The target is an HPt (histidine phosphotransfer) domain-containing protein from Gammaproteobacteria, and the sequence shown may be only one domain of it. The site is a largely acidic helical face with adjoining loops, and the binder is a 123-residue nanobody.

Target sequence: MRTFDLTAALGDRANQPEISRLLVAQLMTSNNEDTRKLRRAQEREQTQELNELAHRLAGMASLIHAHAVERACHQLEIACGESSVRKLADAVDDLVTALGELQCELHDWMTMTAPQGTAKS

Starting nanobody: QVQLVESGGGLAKPGGSLRLSCVATGTISNFNFMGWYRQAPGKDRELVAEISREGRTSYADSVKGRFTISRDDAKNAVYLQMSDLKSEDTAVYYCNIYTRPYGGSSRNARDYWGQGTRVTVSS

Predicted complex (target, then binder):
Amino acid sequence: MRTFDLTAALGDRANQPEISRLLVAQLMTSNNEDTRKLRRAQEREQTQELNELAHRLAGMASLIHAHAVERACHQLEIACGESSVRKLADAVDDLVTALGELQCELHDWMTMTAPQGTAKS
Amino acid sequence: QVQLVESGGGLAKPGGSLRLSCVATGTISNFNFMGWYRQAPGKDRELVAEISREGRTSYADSVKGRFTISRDDAKNAVYLQMSDLKSEDTAVYYCNIYTRPYGGSSRNARDYWGQGTRVTVSS
Repeated sequence: MRTFDLTAALGDRANQPEISRLLVAQLMTSNNEDTRKLRRAQEREQTQELNELAHRLAGMASLIHAHAVERACHQLEIACGESSVRKLADAVDDLVTALGELQCELHDWMTMTAPQGTAKS
Repeated sequence: QVQLVESGGGLAKPGGSLRLSCVATGTISNFNFMGWYRQAPGKDRELVAEISREGRTSYADSVKGRFTISRDDAKNAVYLQMSDLKSEDTAVYYCNIYTRPYGGSSRNARDYWGQGTRVTVSS
């Protein structure tokens, strides 16, 4: 079972491969950049930036029903309000892990939906 | 496998000081966090202090300004300097190390515990 749902974001247009592929490509690019931003904010101990990133990522995850990412974002927001460095580090690592799993599924979706007309067999 | 050996506990008077030491031995040496927990009679085990590999720390509110955690990765050791001791600090203190696989979920993390060292603060 996929950890995302394009129909939730696109409605009937999810059945149009060109539109769905554009959305997935944009998500993959954005998720790569957000992963880098999370790691930079973690290294620089920028707790407010971590909280803002978690909030923005939760919005994206909600739109495509990426529930594992959404849950990890919520946990990071909670950890940003606490004083435990271990809980904060775990929450960042869990979110990066969930994003990586989503990224793998998005990549697999792009591979499986690639146009068949590029190679005659 | 990891084995943890605590030392430095004992009896202290209020206002006194103790230094706890814990040395980790075994085949695992990638410790994401090292820390100290304590358990008073009839209470749950609680975090006292923790320190990351990068040196970032957090402390229980009840010990802030009185206790200092430090680590020495060359010796696989963690220390707790306890100052201005109070009767409320009486507990068994447990050394903890926490490991997490790179890129893995927190559910794959492991906690390792020492056997504990008793600290008694009484007048």

Numbering is sequential along each chain and follows no antibody scheme. In the starting complex, the nanobody's CDR1 and CDR2 gather around target V85 and R86, while CDR3 follows the helix past target D90, D93, D94 and T97. All structures and outcomes here are predictions, with no input from binding measurements. Every replacement is in the nanobody, and each mutant is compared with the parent sequence, the best design up to that point.

## Mutant 1: R100P

R100 in CDR3 forms salt bridges with target D90, D93 and D94 and hydrogen-bonds to the D90 backbone. With proline, predicted binding is greatly reduced. No reliable complex emerges, probably because proline removes the charge facing these aspartates and constrains the loop.

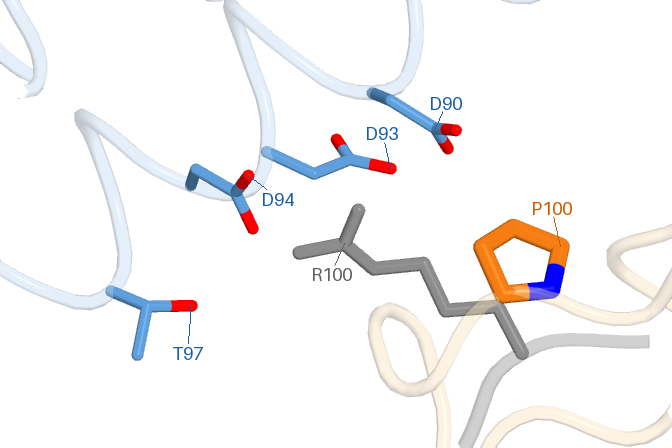
R100P overlaid on the parent pose near target D90, D93, D94 and T97, with the old side chain gray, the new one orange and target residues blue. Here and below, any dashes link polar atoms that lie close in one sampled model; a bond that most other predictions lack is treated as absent in the text.

## Mutant 2: S105H

S105 in CDR3 only grazes target D94 and T97. Predicted binding is improved, and S105H enters the parent sequence. The histidine makes just marginal contact with D94, so the contacts do not explain the gain.

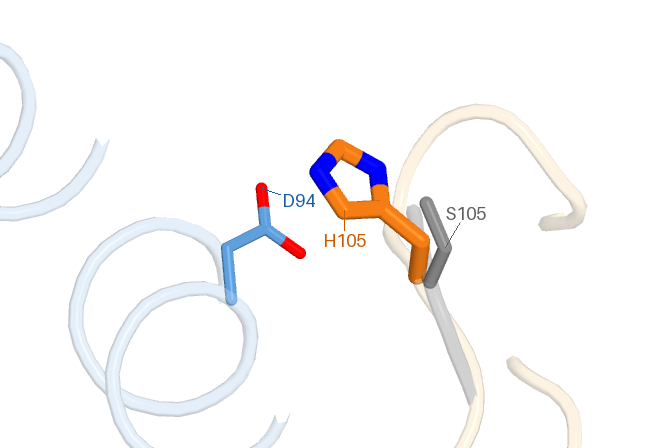
S105H beside target D94.

## Mutant 3: S29L

S29 in CDR1 has no persistent contact with the target. The replacement leaves predicted binding essentially unchanged and is not kept. Leucine also stays clear of the target, suggesting that this position lies outside the interface.

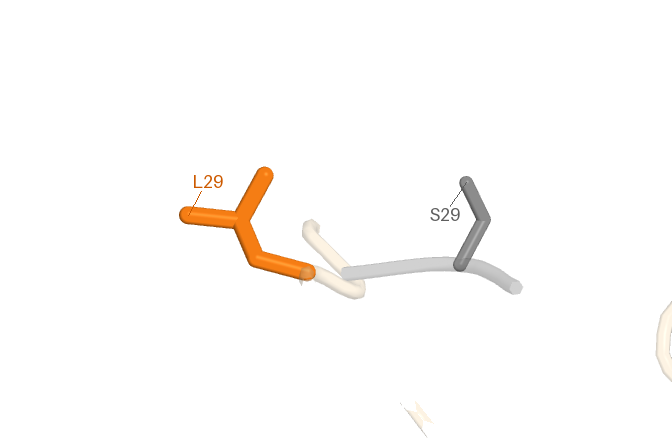
S29L with the parent overlaid on the mutant pose and no target residue near enough to draw.

## Mutant 4: Y98W and G103L

In CDR3, Y98 lies against target R86 and D90 and hydrogen-bonds to D90, while G103 brushes target T97. Predicted binding is sharply reduced, and the mutant has no dependable pose. Tryptophan lacks the tyrosine hydroxyl and leucine adds bulk to a flexible position, so either could be responsible.

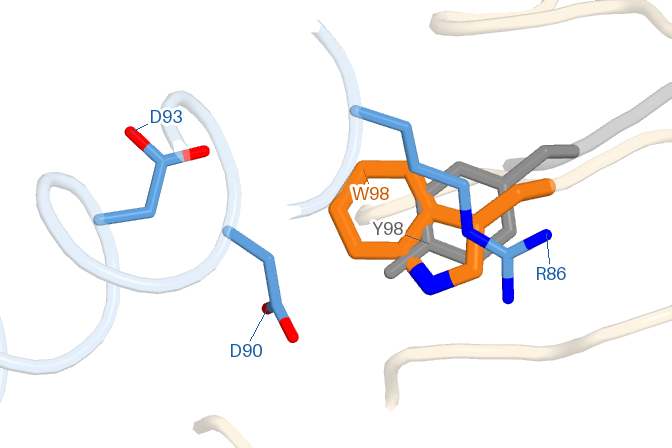
Y98W with target R86, D90 and D93.

## Mutant 5: R56L and R107K

In the parent, R56 of CDR2 rests against target E45 in a salt bridge, and R107 of CDR3 has no lasting target contact. Together the replacements reduce predicted binding. L56 still touches E45 but cannot pair with its charge, and K107 finds no partner. Their separate effects are unresolved.

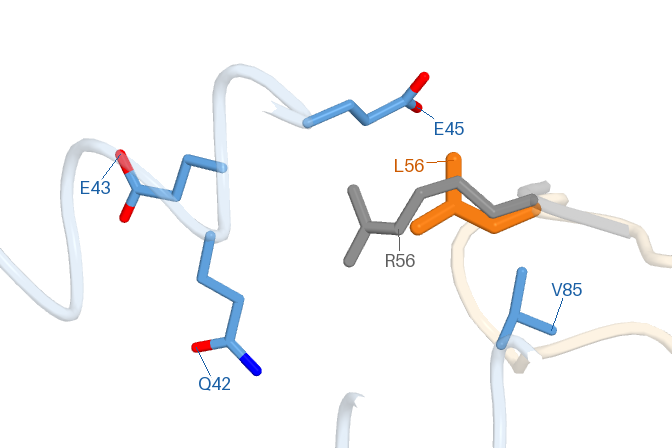
R56L among target Q42, E43, E45 and V85.

## Mutant 6: R56L and R100K

The R56 replacement recurs, again at the salt bridge to target E45, alongside one at R100, which in this parent bridges to target D90 and D94 and leans on D93. Predicted binding is improved, and both replacements are carried forward.

L56 contacts target E45 and V85, K100 forms salt bridges with D90 and D93, and nanobody R107 gains one with target E101. Leucine may suit the nonpolar V85, and lysine may let CDR3 settle differently along the helix, but this mutant cannot divide the credit.

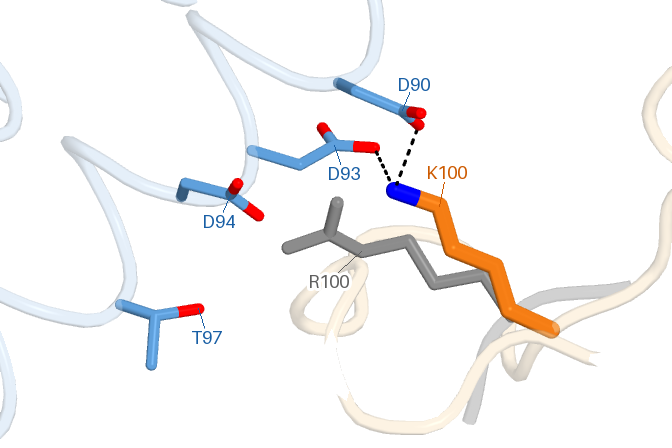
R100K facing target D90, D93, D94 and T97.

## Mutant 7: S106G

S106 in CDR3 sits against target D90 and hydrogen-bonds to target D94 through both side chain and backbone. Glycine gives a large reduction in predicted binding. Position 106 disengages, nanobody H105 loses the contacts it had by now made with D94 and T97, and the R107 bridge to target E101 disappears. The serine appears to anchor this stretch of the loop.

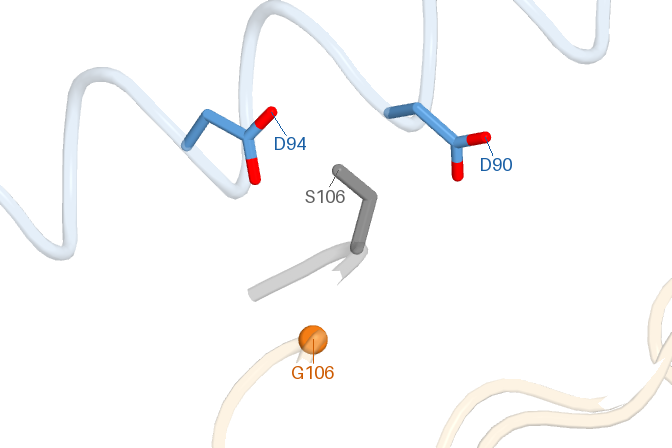
S106G near target D90 and D94.

## Mutant 8: R107K and N108D

R107 pairs with target E101, whereas its CDR3 neighbor N108 has no regular target contact. Predicted binding is reduced. Neither new residue engages the target. Lysine may be too short to hold E101, and an added negative charge may be unwelcome near an acidic helix.

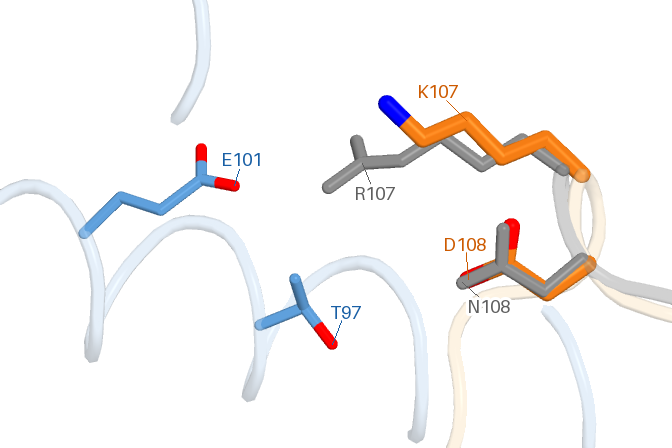
R107K and N108D with target T97 and E101.

## Mutant 9: G55R and H105T

G55 in CDR2 makes no sustained target contact, and H105 lies against target D94 and T97. For this pair, predicted binding is strongly reduced. R55 gains no partner, and T105 keeps only T97. Nanobody S58 also gives up its packing against target S84 and V85 and gains a hydrogen bond to the S83 backbone. A rearranged CDR2 or the lost D94 contact could account for the result.

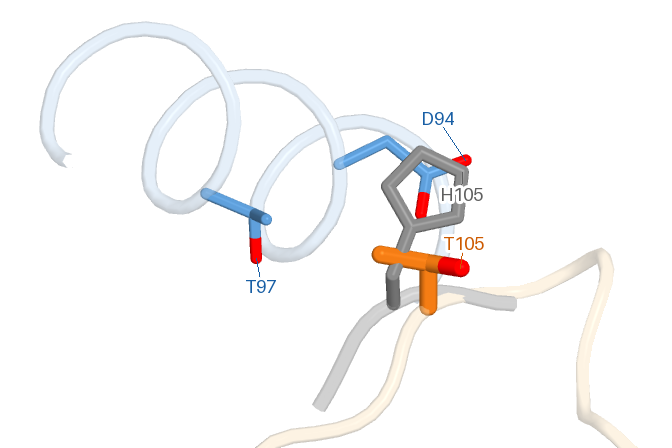
H105T beside target D94 and T97.

## Mutant 10: S58I

S58 in CDR2 nestles against target S84 and V85 and hydrogen-bonds to the V85 backbone. Isoleucine greatly reduces predicted binding, and the complex cannot be modelled with confidence. A branched nonpolar side chain cannot make that hydrogen bond and probably crowds the target backbone.

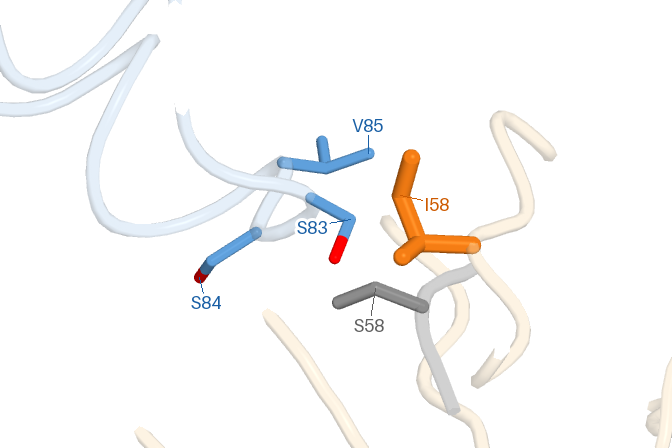
S58I with target S83, S84 and V85.

## Mutant 11: Y98K

This replacement removes the Y98 ring that lies against target R86 and D90, together with its hydrogen bond to D90. Predicted binding is much reduced, with no credible pose. Lysine could in principle pair with D90, but it offers no flat surface and may be repelled by R86.

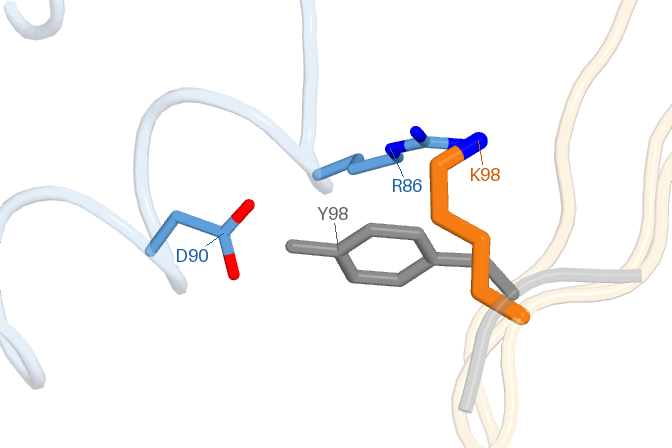
Y98K overlaid on the parent pose near target R86 and D90.

## Mutant 12: L56I and G104F

L56 contacts target E45 and V85, while G104 in CDR3 skims target D93, D94 and T97. A large reduction in predicted binding follows. I56 keeps the same partners, F104 only grazes D93 and T97, and nanobody S58 gains a hydrogen bond to the target S83 backbone. These modest changes do not explain the loss, although either branching at 56 or bulk at 104 might strain a loop.

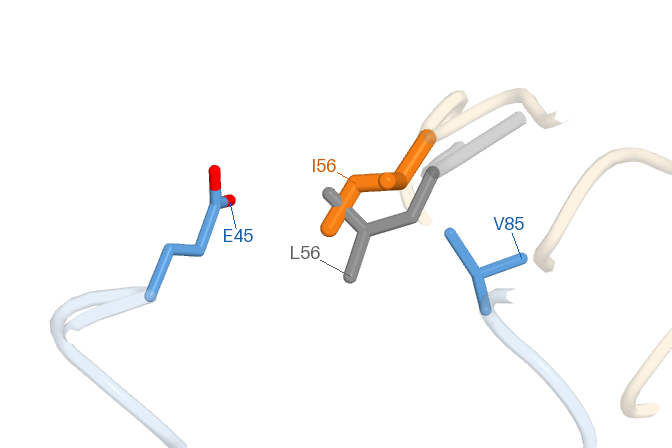
L56I with target E45 and V85.

## Mutant 13: E50R and N96Y

E50 in CDR2 hydrogen-bonds to target S84 and to the backbone of V85 and R86, and N96 in CDR3 hydrogen-bonds to R86. Predicted binding is severely reduced, and no trustworthy pose is found. The charge reversal probably opposes R86 and the backbone amides, while tyrosine may crowd the same region. Neither is tested alone.

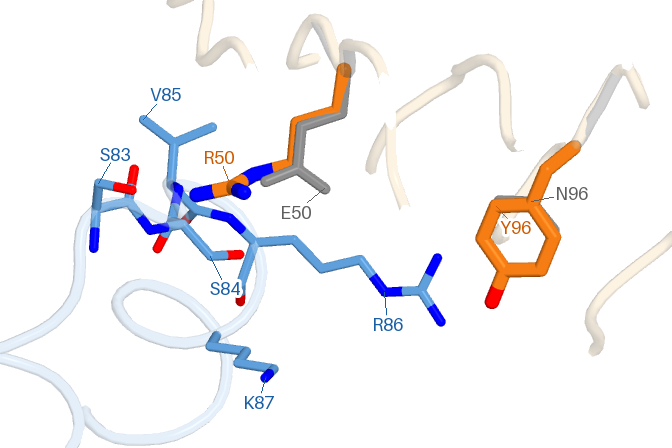
E50R and N96Y overlaid on the parent pose near target S83, S84, V85, R86 and K87.

## Mutant 14: G104A and D111S

G104 lightly touches target D93, D94 and T97, and D111 in CDR3 forms a salt bridge with target R86. With these replacements predicted binding is improved, and both join the parent sequence.

A104 keeps the same light contacts, S111 does not engage the target, and nanobody N96 loses its hydrogen bond to R86. The contacts offer no explanation for the gain. Alanine might steady the loop, or removing a negative charge might help against an acidic surface.

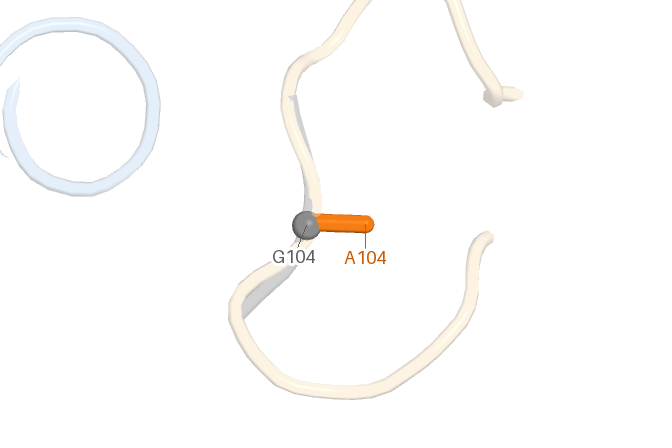
G104A, with no target residue near enough to draw.

## Mutant 15: F33Y and S106L

F33 in CDR1 covers target V85, R86 and A89, and S106 hydrogen-bonds to target D94. Predicted binding is greatly reduced, leaving the pose uncertain. Leucine removes the serine hydroxyl, a plausible cause given S106G, but the new hydroxyl at 33 may also fit poorly against a largely nonpolar patch.

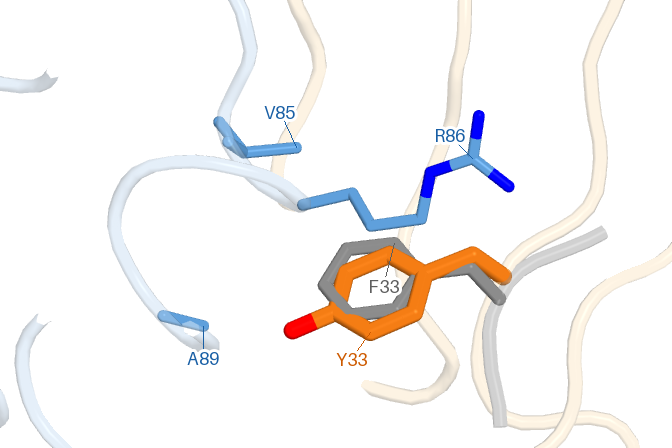
F33Y with target V85, R86 and A89.

## Mutant 16: K100R

K100 forms salt bridges with target D90 and D93. Restoring arginine strongly reduces predicted binding. R100 adds a bridge to D94 and a hydrogen bond to the D90 backbone, yet nanobody R107 loses target E101. This single replacement shows that lysine is preferred in this parent, perhaps because the larger arginine gains local contacts at the expense of the rest of the loop.

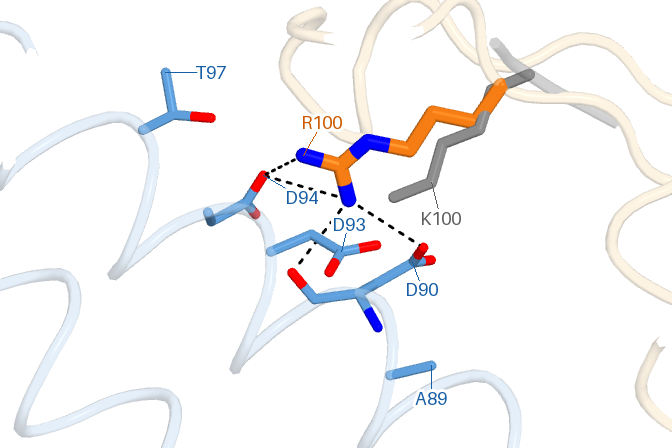
K100R with target A89, D90, D93, D94 and T97.

## Mutant 17: G103T and S106A

G103 lies at the fringe of target R39, D93 and T97, while S106 touches target D90 and hydrogen-bonds to D94. Here predicted binding is greatly reduced. T103 has no stable target contact. A106 retains the D90 contact and the backbone bond to D94, but the side-chain bond is gone, as is the R107 bridge to target E101. The missing hydroxyl is a likely contributor, though threonine may also distort the loop.

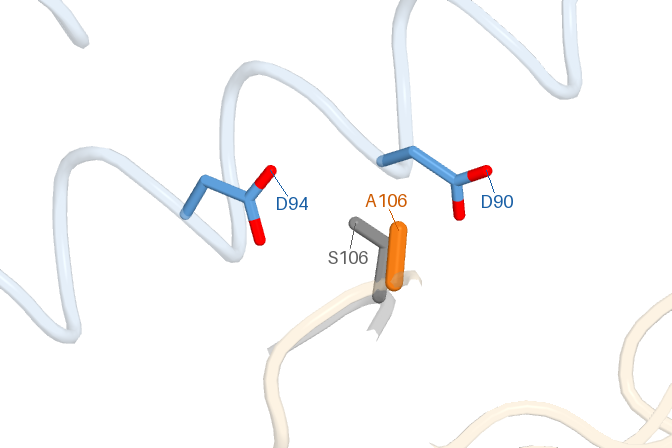
S106A beside target D90 and D94.

## Final design and requirements of the site

The best design is mutant 14, which carries R56L, R100K, G104A, S105H and D111S. Its predicted binding is greatly improved over the start, and its interface is modelled with confidence.

Final nanobody: QVQLVESGGGLAKPGGSLRLSCVATGTISNFNFMGWYRQAPGKDRELVAEISREGLTSYADSVKGRFTISRDDAKNAVYLQMSDLKSEDTAVYYCNIYTKPYGAHSRNARSYWGQGTRVTVSS

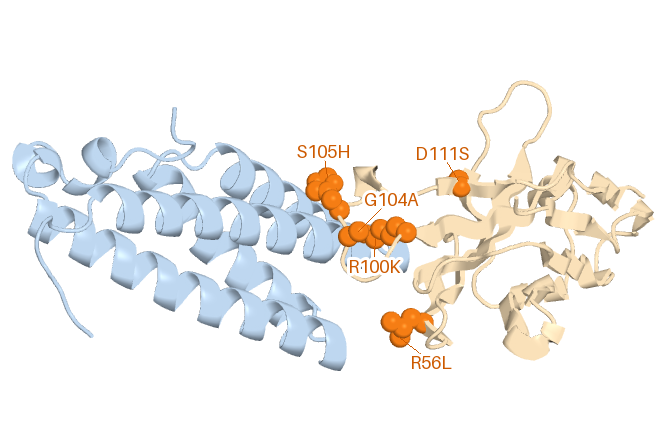
The final complex, with the target pale blue, the nanobody pale orange and side chains that differ from the start as orange spheres.

Around target S83 to A89, the predictions favor keeping an acidic nanobody E50 against R86 and the nearby backbone, and a small hydrogen-bonding S58. Nonpolar F33 and L56 cover V85, and Y98 supplies a ring and hydroxyl for R86 and D90. The support for F33, E50 and L56 comes only from paired replacements.

Along the acidic helix, the predictions favor lysine at 100 for D90 and D93, histidine at 105 beside D94 and T97, serine at 106 for D94, and arginine at 107 for E101. Every mutant that loses the E101 bridge has reduced predicted binding, whereas the starting bridges from R56 and D111 appear dispensable.

The predictions disfavor proline or arginine at 100, isoleucine at 58, lysine at 98 and loss of the hydroxyl at 106. With less certainty, they also argue against a positive charge at 50, tryptophan at 98, and bulky or branched side chains at 103 and 104.